# Nanobody replacements at a gamma-butyrobetaine hydroxylase-like domain

The target is a gamma-butyrobetaine hydroxylase-like N-terminal domain-containing protein from Pseudomonadota, possibly just one domain of it. Its site combines nonpolar and aromatic residues, including P38, Y68, I82, P84, P86 and Y87, with the positively charged R43, R71 and R80.

Target sequence: MISPTEIVLDHPARTLTLSWPDGHTQRIGYAQLRVDCPCAECRKIRLDGGRVDARPDLTLDSLEAAGYGIRAVFGDGHARGIYPWPYLADMTARP

Starting nanobody: EVQLVESGGGLVQAGGSLRLSCVASGILTDNSALAWYRQPPGNERDWVATIYRSWTKYADSVKGRFTVSRDNAKNTLYLQMNSLEPEDTATYYCWDIFDDIWGQGTLVTVSS

In silico complex, binder last:
């Protein structure tokens, strides 16, 4: 249904900002993105009651955007991060 | 673990239709993220369509002609291809995005 109109990376802040067609913006930290990685390995960790470990200063080595969403490679070497646009839209940072 | 097997490919004349199936050995749910890719002869794989929950998206080259769908009860992803053109000739692959698993492909040949 929906893909963002703009993606902005702020490497010093370690954040990704998505602008959506309805006008709202969504800010996601690189560490949060890593913690919520939907790959099979990370899903299994969460299903087993564990937590995906991500340091607050985690870097993003690369990000590719495509029709389906994004593929992210993190500074910890994790390269299995593939995020469909609706998956990203459902991610929220909560206090 | 999960295996994907595509079927339904074959020879079809331009303007014709074909329906591809991709059967998963595991359980598909609305939380599975699935895609179709195709590899034309001598070229790299190109994205065709993606489905996740109710969200679908298509490459511009197939929009309006192809429809992706799934039947979770049958663990099957479908690609309905209408108004086929010779440029649609390719090996078609299904991809389970979150598990990063590919099928072996099914060949579609569109003759003029």
């Amino acid at each position: 249904m929906i893909s963002p109109t703009e993606i902005v990376l702020d490497h010093p802040a370690r954040t990704l900002t998505l602008s959506w067609p309805d006008g709202h913006t969504q800010r996601i930290g690189y560490a949060q993105l890593r913690v919520d990685c939907p790959c099979a390995e990370c899903r299994k960790i969460r299903l087993d009651g564990g937590r995906v470990d991500a340091r607050p200063d985690l870097t993003l080595d690369s990000l590719e955007a495509a029709g389906y969403g994004i593929r992210a490679v993190f500074g910890d070497g994790h390269a299995r991060g593939i995020y469909p646009w609706p998956y990203l839209a459902d991610m929220t940072a909560r206090p | 673990e999960v295996q994907l097997v595509e079927s339904g490919g074959g020879l079809v004349q331009a303007g014709g239709s074909l329906r591809l199936s991709c059967v998963a050995s595991g359980i598909l749910t609305d939380n599975s993220a699935l895609a179709w890719y195709r590899q034309p002869p001598g070229n790299e794989r190109d994205w065709v369509a993606t489905i996740y929950r109710s969200w679908t998206k298509y490459a511009d080259s197939v929009k309006g002609r192809f429809t992706v769908s799934r039947d979770n009860a049958k663990n099957t992803l479908y690609l309905q291809m209408n108004s086929l053109e010779p440029e649609d000739t390719a090996t078609y692959y299904c991809w389970d995005i979150f598990d990063d698993i590919w099928g072996q492909g099914t060949l579609v040949t569109v003759s003029s």

All structures and binding effects here are model predictions, not experimental findings. Numbering is sequential along each chain, without an antibody scheme. Replacements are always in the binder, and each variant is built from and compared with the reference, the best design so far.

## K57→R, F98→N

Problem: How do K57→R and F98→N affect the predicted favourability of binding?

Solution: It falls sharply, and no reliable pose emerges. Binder K57 (CDR2) has no steady contact, but F98 (CDR3) rests against target P38, P84 and Y87, its backbone hydrogen-bonding to A40's. Small, polar asparagine probably suits that nonpolar patch poorly.

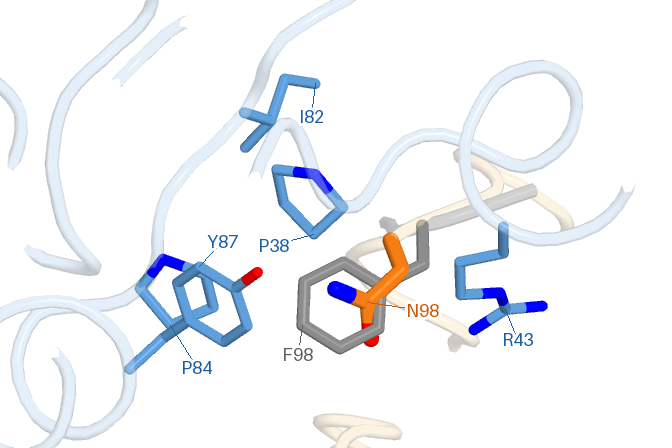
F98→N near target P38, P84 and Y87, with the old side chain gray, the new orange and target residues blue. Each close-up shows one of several predicted models, with close polar atoms joined by dashes; the text goes by what most predictions agree on, which may be fewer bonds.

## Y52→V, W95→Y, F98→W

Problem: Combining Y52→V, W95→Y and F98→W improves predicted binding. Agree or disagree?

Solution: Disagree; it is far worse, with an uncertain pose. Three aromatic contacts change together: binder Y52 (CDR2) on target P86 and Y87, W95 (CDR3) on Y68 and I82, and F98. Valine may be too short, or tryptophan too bulky.

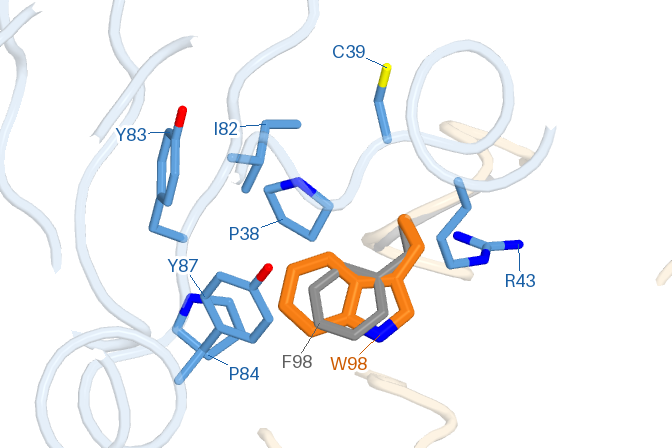
F98→W, overlaid on the reference pose, near target P38, P84 and Y87.

## Y52→F, I97→F, D100→E

Problem: Is the target predicted to be bound less tightly after Y52→F, I97→F and D100→E?

Solution: Yes, much less, without a dependable pose. In CDR3, binder I97 meets target I82, and D100 grazes R80. A ring at 97 might crowd the interface, or position 52 might miss its hydroxyl.

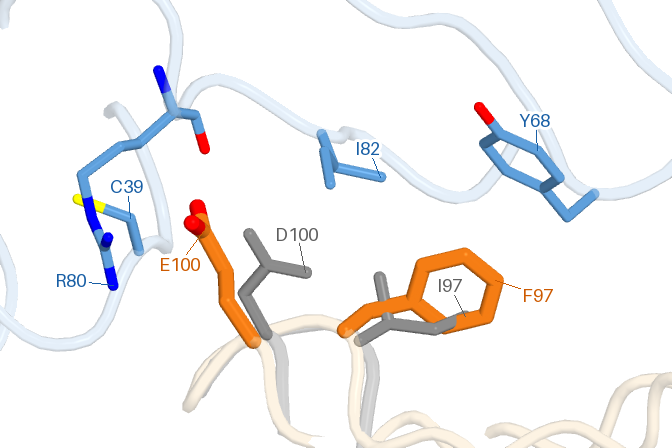
I97→F and D100→E, overlaid on the reference pose, near target R80 and I82.

## T56→E

Problem: Up, down or flat: how does T56→E affect predicted binding?

Solution: Flat, so the reference stays. Neither side chain at this CDR2 position holds a steady contact, although neighbouring binder W55 gains one with target I2.

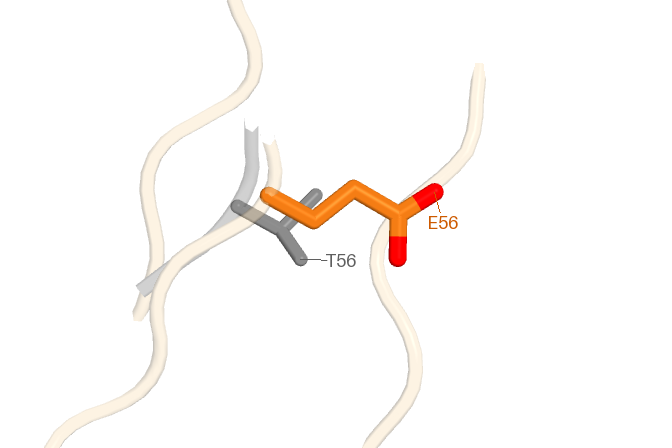
T56→E, with no target residue close enough to draw.

## T50→N, Y52→M, F98→M

Problem: How do T50→N, Y52→M and F98→M affect the computed favourability of binding?

Solution: It drops steeply, and the pose is unresolved. Binder T50 (CDR2) only brushes target Y68, so the lost rings are likelier causes. Methionine is hydrophobic but offers no flat face to the target's prolines.

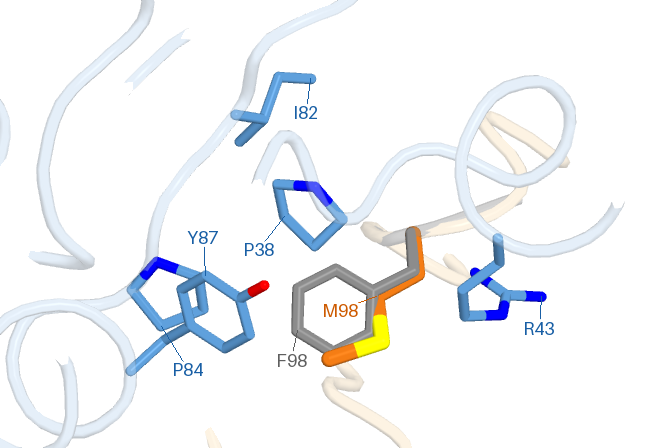
F98→M, overlaid on the reference pose, near target P38 and P84.

## T29→D, I97→L, D100→E

Problem: Combining T29→D, I97→L and D100→E improves predicted binding. Agree or disagree?

Solution: Disagree; it is worse, with no trustworthy pose. Binder T29 (CDR1) lacks steady contacts. Leucine branches differently from isoleucine and may fit target I82 less well, but no replacement is isolated.

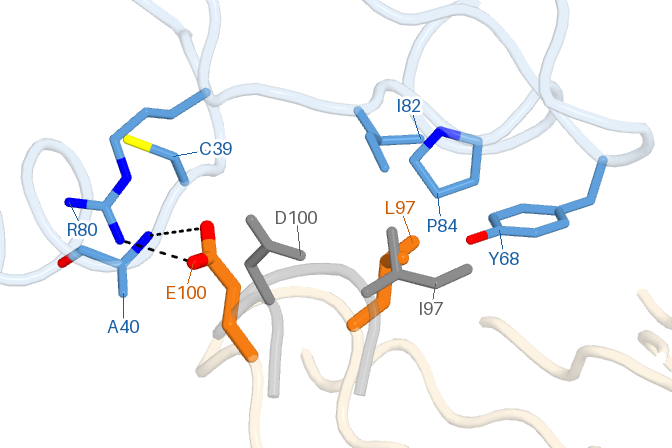
I97→L and D100→E near target Y68, R80 and I82.

## R53→S, F98→A

Problem: Is the modelled hold on the target looser after R53→S and F98→A?

Solution: Yes, far looser, with no convincing placement. Serine cannot keep the salt bridge from binder R53 (CDR2) to target D90, and alanine removes F98's whole ring.

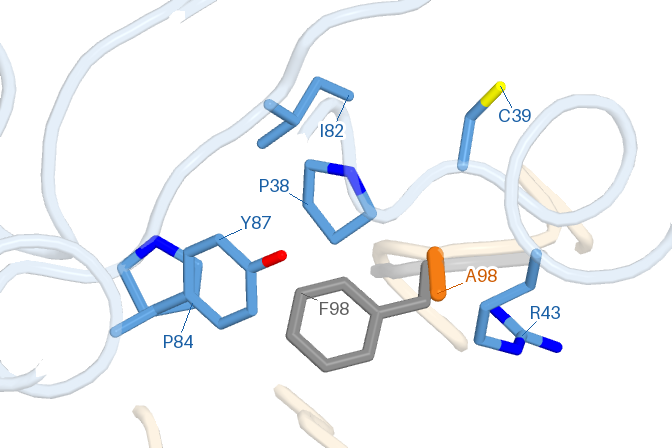
F98→A, overlaid on the reference pose, near target P38, P84 and Y87.

## W55→L, F98→S, D99→I

Problem: Up, down or flat: how do W55→L, F98→S and D99→I affect predicted binding?

Solution: Far down, and the pose is unreliable. Binder W55 (CDR2) lies against target P86, while D99 (CDR3) pairs with R43. Losing two rings and a complementary charge plausibly strips away too much.

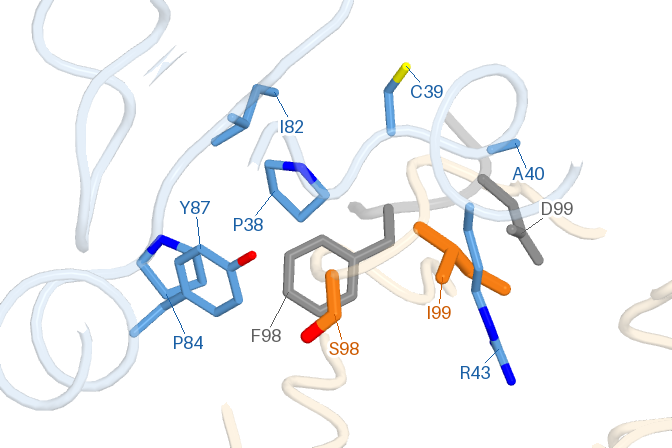
F98→S and D99→I near target P38, R43 and P84.

## W95→M

Problem: How does W95→M affect the predicted favourability of binding?

Solution: It goes up, and this variant becomes the reference. Methionine only grazes target Y68 and I82, where tryptophan packed. However, binder framework Y37 gains a hydrogen bond to Y68 and I97 now meets that ring, while F98 loses target Y87. The slimmer side chain may let its neighbours settle around Y68.

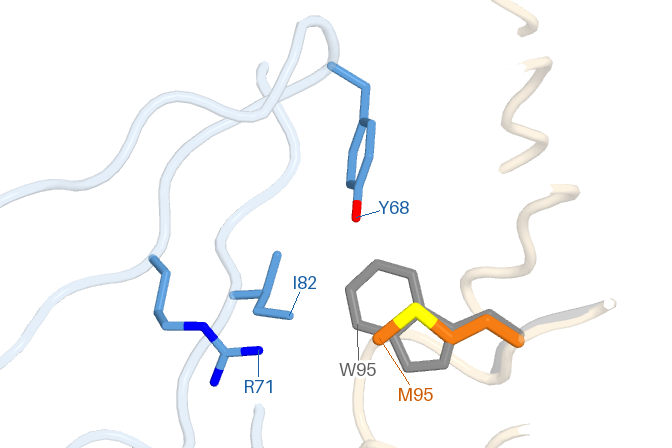
W95→M near target Y68, R71 and I82.

## Y52→K, K57→Y, F98→D

Problem: Combining Y52→K, K57→Y and F98→D improves predicted binding. Agree or disagree?

Solution: Disagree; it is much worse, with no clear pose. In this reference, binder K57 hydrogen-bonds to target S3 and touches G67. Besides disturbing that, the variant swaps two rings for charges, probably costly to bury against prolines.

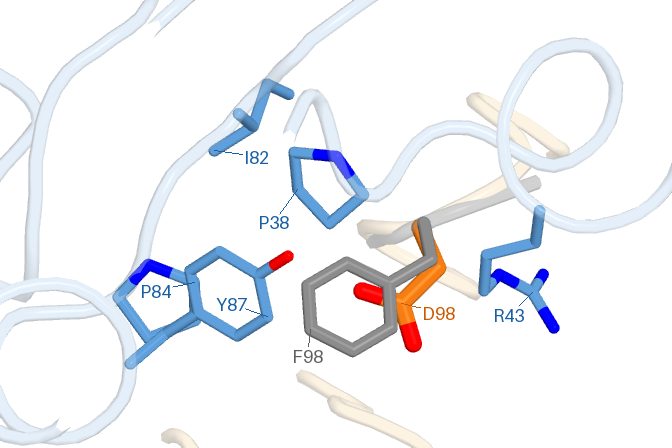
F98→D, overlaid on the reference pose, near target P38 and P84.

## Y52→D, F98→V

Problem: Is the target predicted to be bound less tightly after Y52→D and F98→V?

Solution: Yes, by a wide margin, and placement is uncertain. Aspartate is a poor partner for target P86 and Y87, and valine probably cannot span P38 and P84.

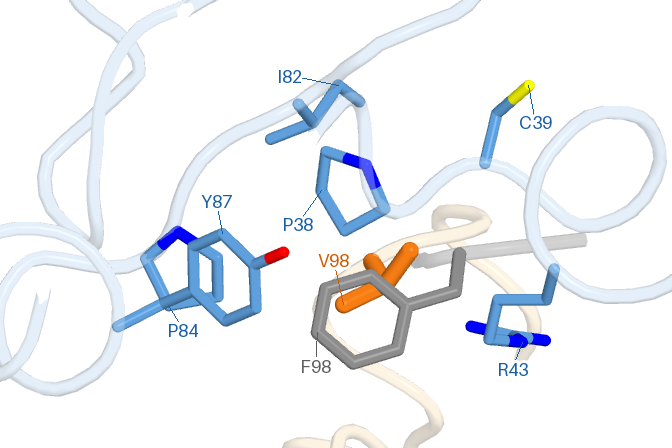
F98→V near target P38, I82 and P84.

## T56→E, K57→V, D100→E

Problem: Up, down or flat: how do T56→E, K57→V and D100→E affect predicted binding?

Solution: Up, and all three carry forward. Binder V57 trades lysine's contacts with target S3 and G67 for hydrophobic packing on M1. E100 keeps the salt bridge to target R71 that D100 makes in the reference, and E56 has no steady partner. Valine may drive the gain, but it is not tested alone.

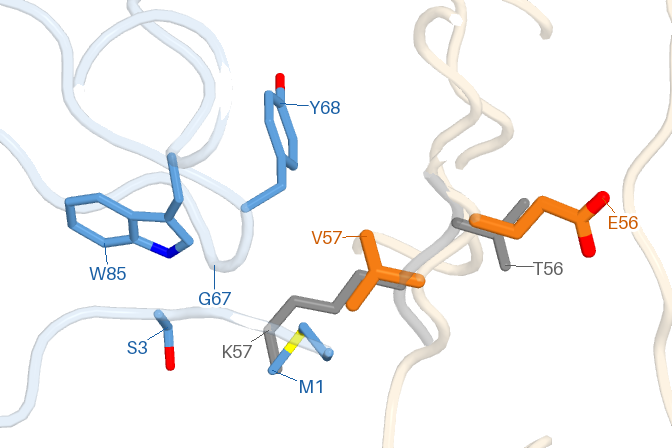
K57→V and T56→E near target M1, S3 and G67.

## R53→F, Y58→V

Problem: How do R53→F and Y58→V affect the computed favourability of binding?

Solution: It rises, giving a new reference. The salt bridge to target D90 disappears, and neither new CDR2 residue contacts the target steadily. The contacts do not explain the gain, but that bridge appears dispensable.

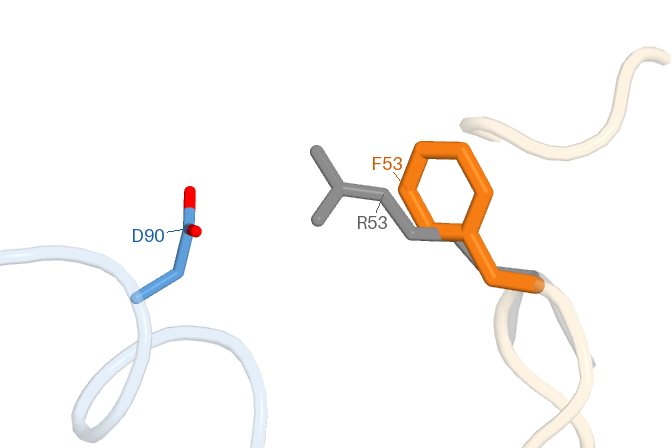
R53→F near target D90.

## A33→M, Y52→R, E100→Q

Problem: Combining A33→M, Y52→R and E100→Q improves predicted binding. Agree or disagree?

Solution: Disagree; it is far worse, without a credible pose. Binder A33 (CDR1) just reaches target P84, so methionine may crowd it. Arginine replaces the ring on target P86 and Y87, and neutral glutamine cannot salt-bridge to R71.

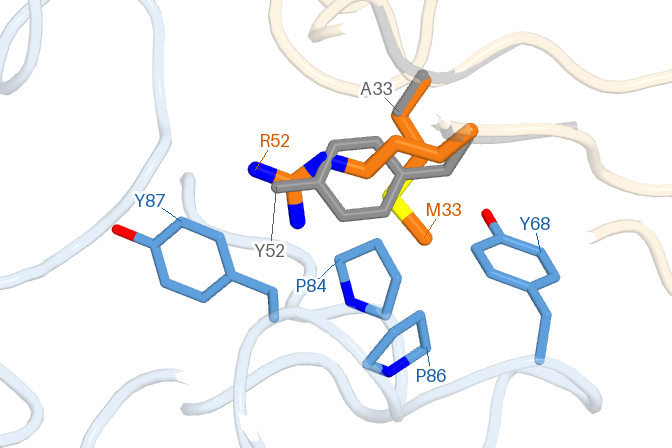
Y52→R and A33→M, overlaid on the reference pose, near target P84, P86 and Y87.

## L28→I, E56→I, V57→G

Problem: Is the modelled hold on the target looser after L28→I, E56→I and V57→G?

Solution: No, about equal, so the reference stays. Binder position 28 (CDR1) remains without steady contact, I56 and G57 only skim target M1, and Y37 gains packing on target Y68. Valine at 57 thus seems inessential.

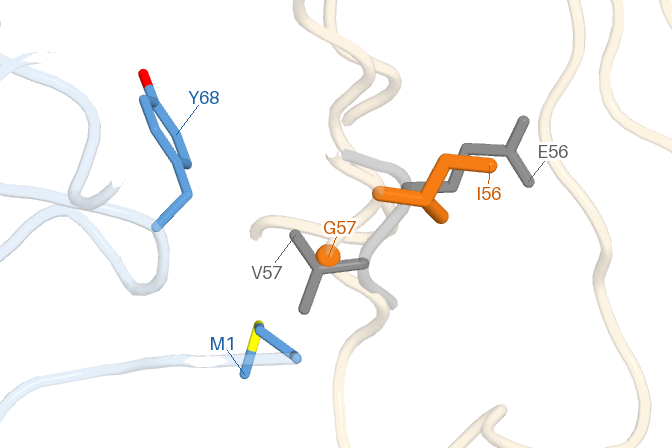
V57→G and E56→I near target M1 and Y68.

## Y52→M, F98→M, D99→N

Problem: Up, down or flat: how do Y52→M, F98→M and D99→N affect predicted binding?

Solution: Steeply down, with the pose in doubt. Both rings again give way to flexible chains. Binder D99, now also touching target A40, loses the charge that pairs with R43.

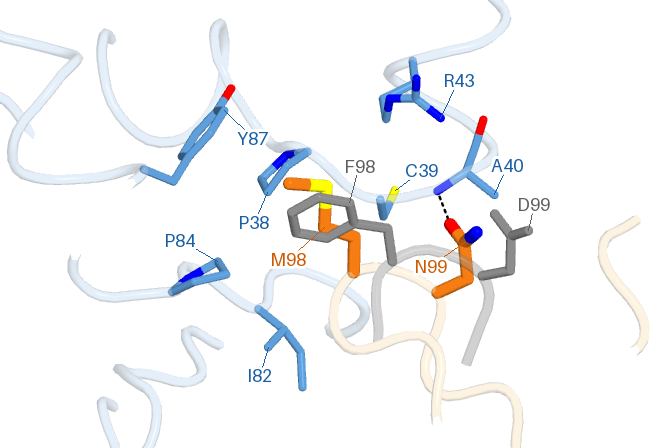
F98→M and D99→N near target P38, A40, R43 and P84.

## T50→F, M95→R, F98→Y

Problem: How do T50→F, M95→R and F98→Y affect the predicted favourability of binding?

Solution: It falls sharply, despite several added contacts. Binder F50 keeps threonine's contact with target Y68 and adds P84, Y98 keeps phenylalanine's contacts and adds R43, and R95 merely grazes Y68 and I82. Binder E100 leaves target R71 for R80, C39 and A40's backbone, while Y52 loses Y87 and W55 loses Y68. Crowding, or a positive charge near target R71, may be responsible.

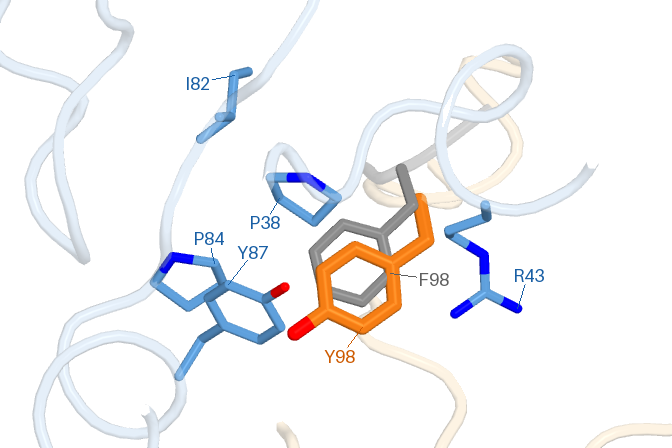
F98→Y near target P38, R43 and P84.

## What the target wants

The best design carries R53→F, T56→E, K57→V, Y58→V, W95→M and D100→E. Its predicted binding is far better than the start's, with moderate confidence in the interface.

Final nanobody: EVQLVESGGGLVQAGGSLRLSCVASGILTDNSALAWYRQPPGNERDWVATIYFSWEVVADSVKGRFTVSRDNAKNTLYLQMNSLEPEDTATYYCMDIFDEIWGQGTLVTVSS

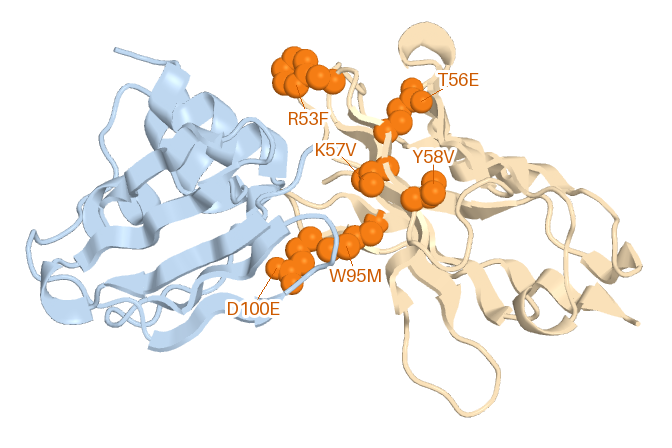
The final complex, with the target pale blue, the binder pale orange and changed side chains as orange spheres.

The predictions favor keeping binder F98 against target P38 and P84, and Y52 against P86 and Y87. Every variant replacing either fares far worse, although always alongside other replacements.

Around target Y68, they favor flexible methionine over tryptophan at binder 95, with Y37 hydrogen-bonding and framework W47, T50, W55 and I97 packing there. Acidic binder residues at 99 and 100 complement target R43 and R71, while positions 53 and 56–58 appear more tolerant.

The predictions argue for avoiding small or charged residues at 52 and 98, and for caution in reshaping I97, neutralising the two acids, or combining bulk at 50 with positive charge at 95.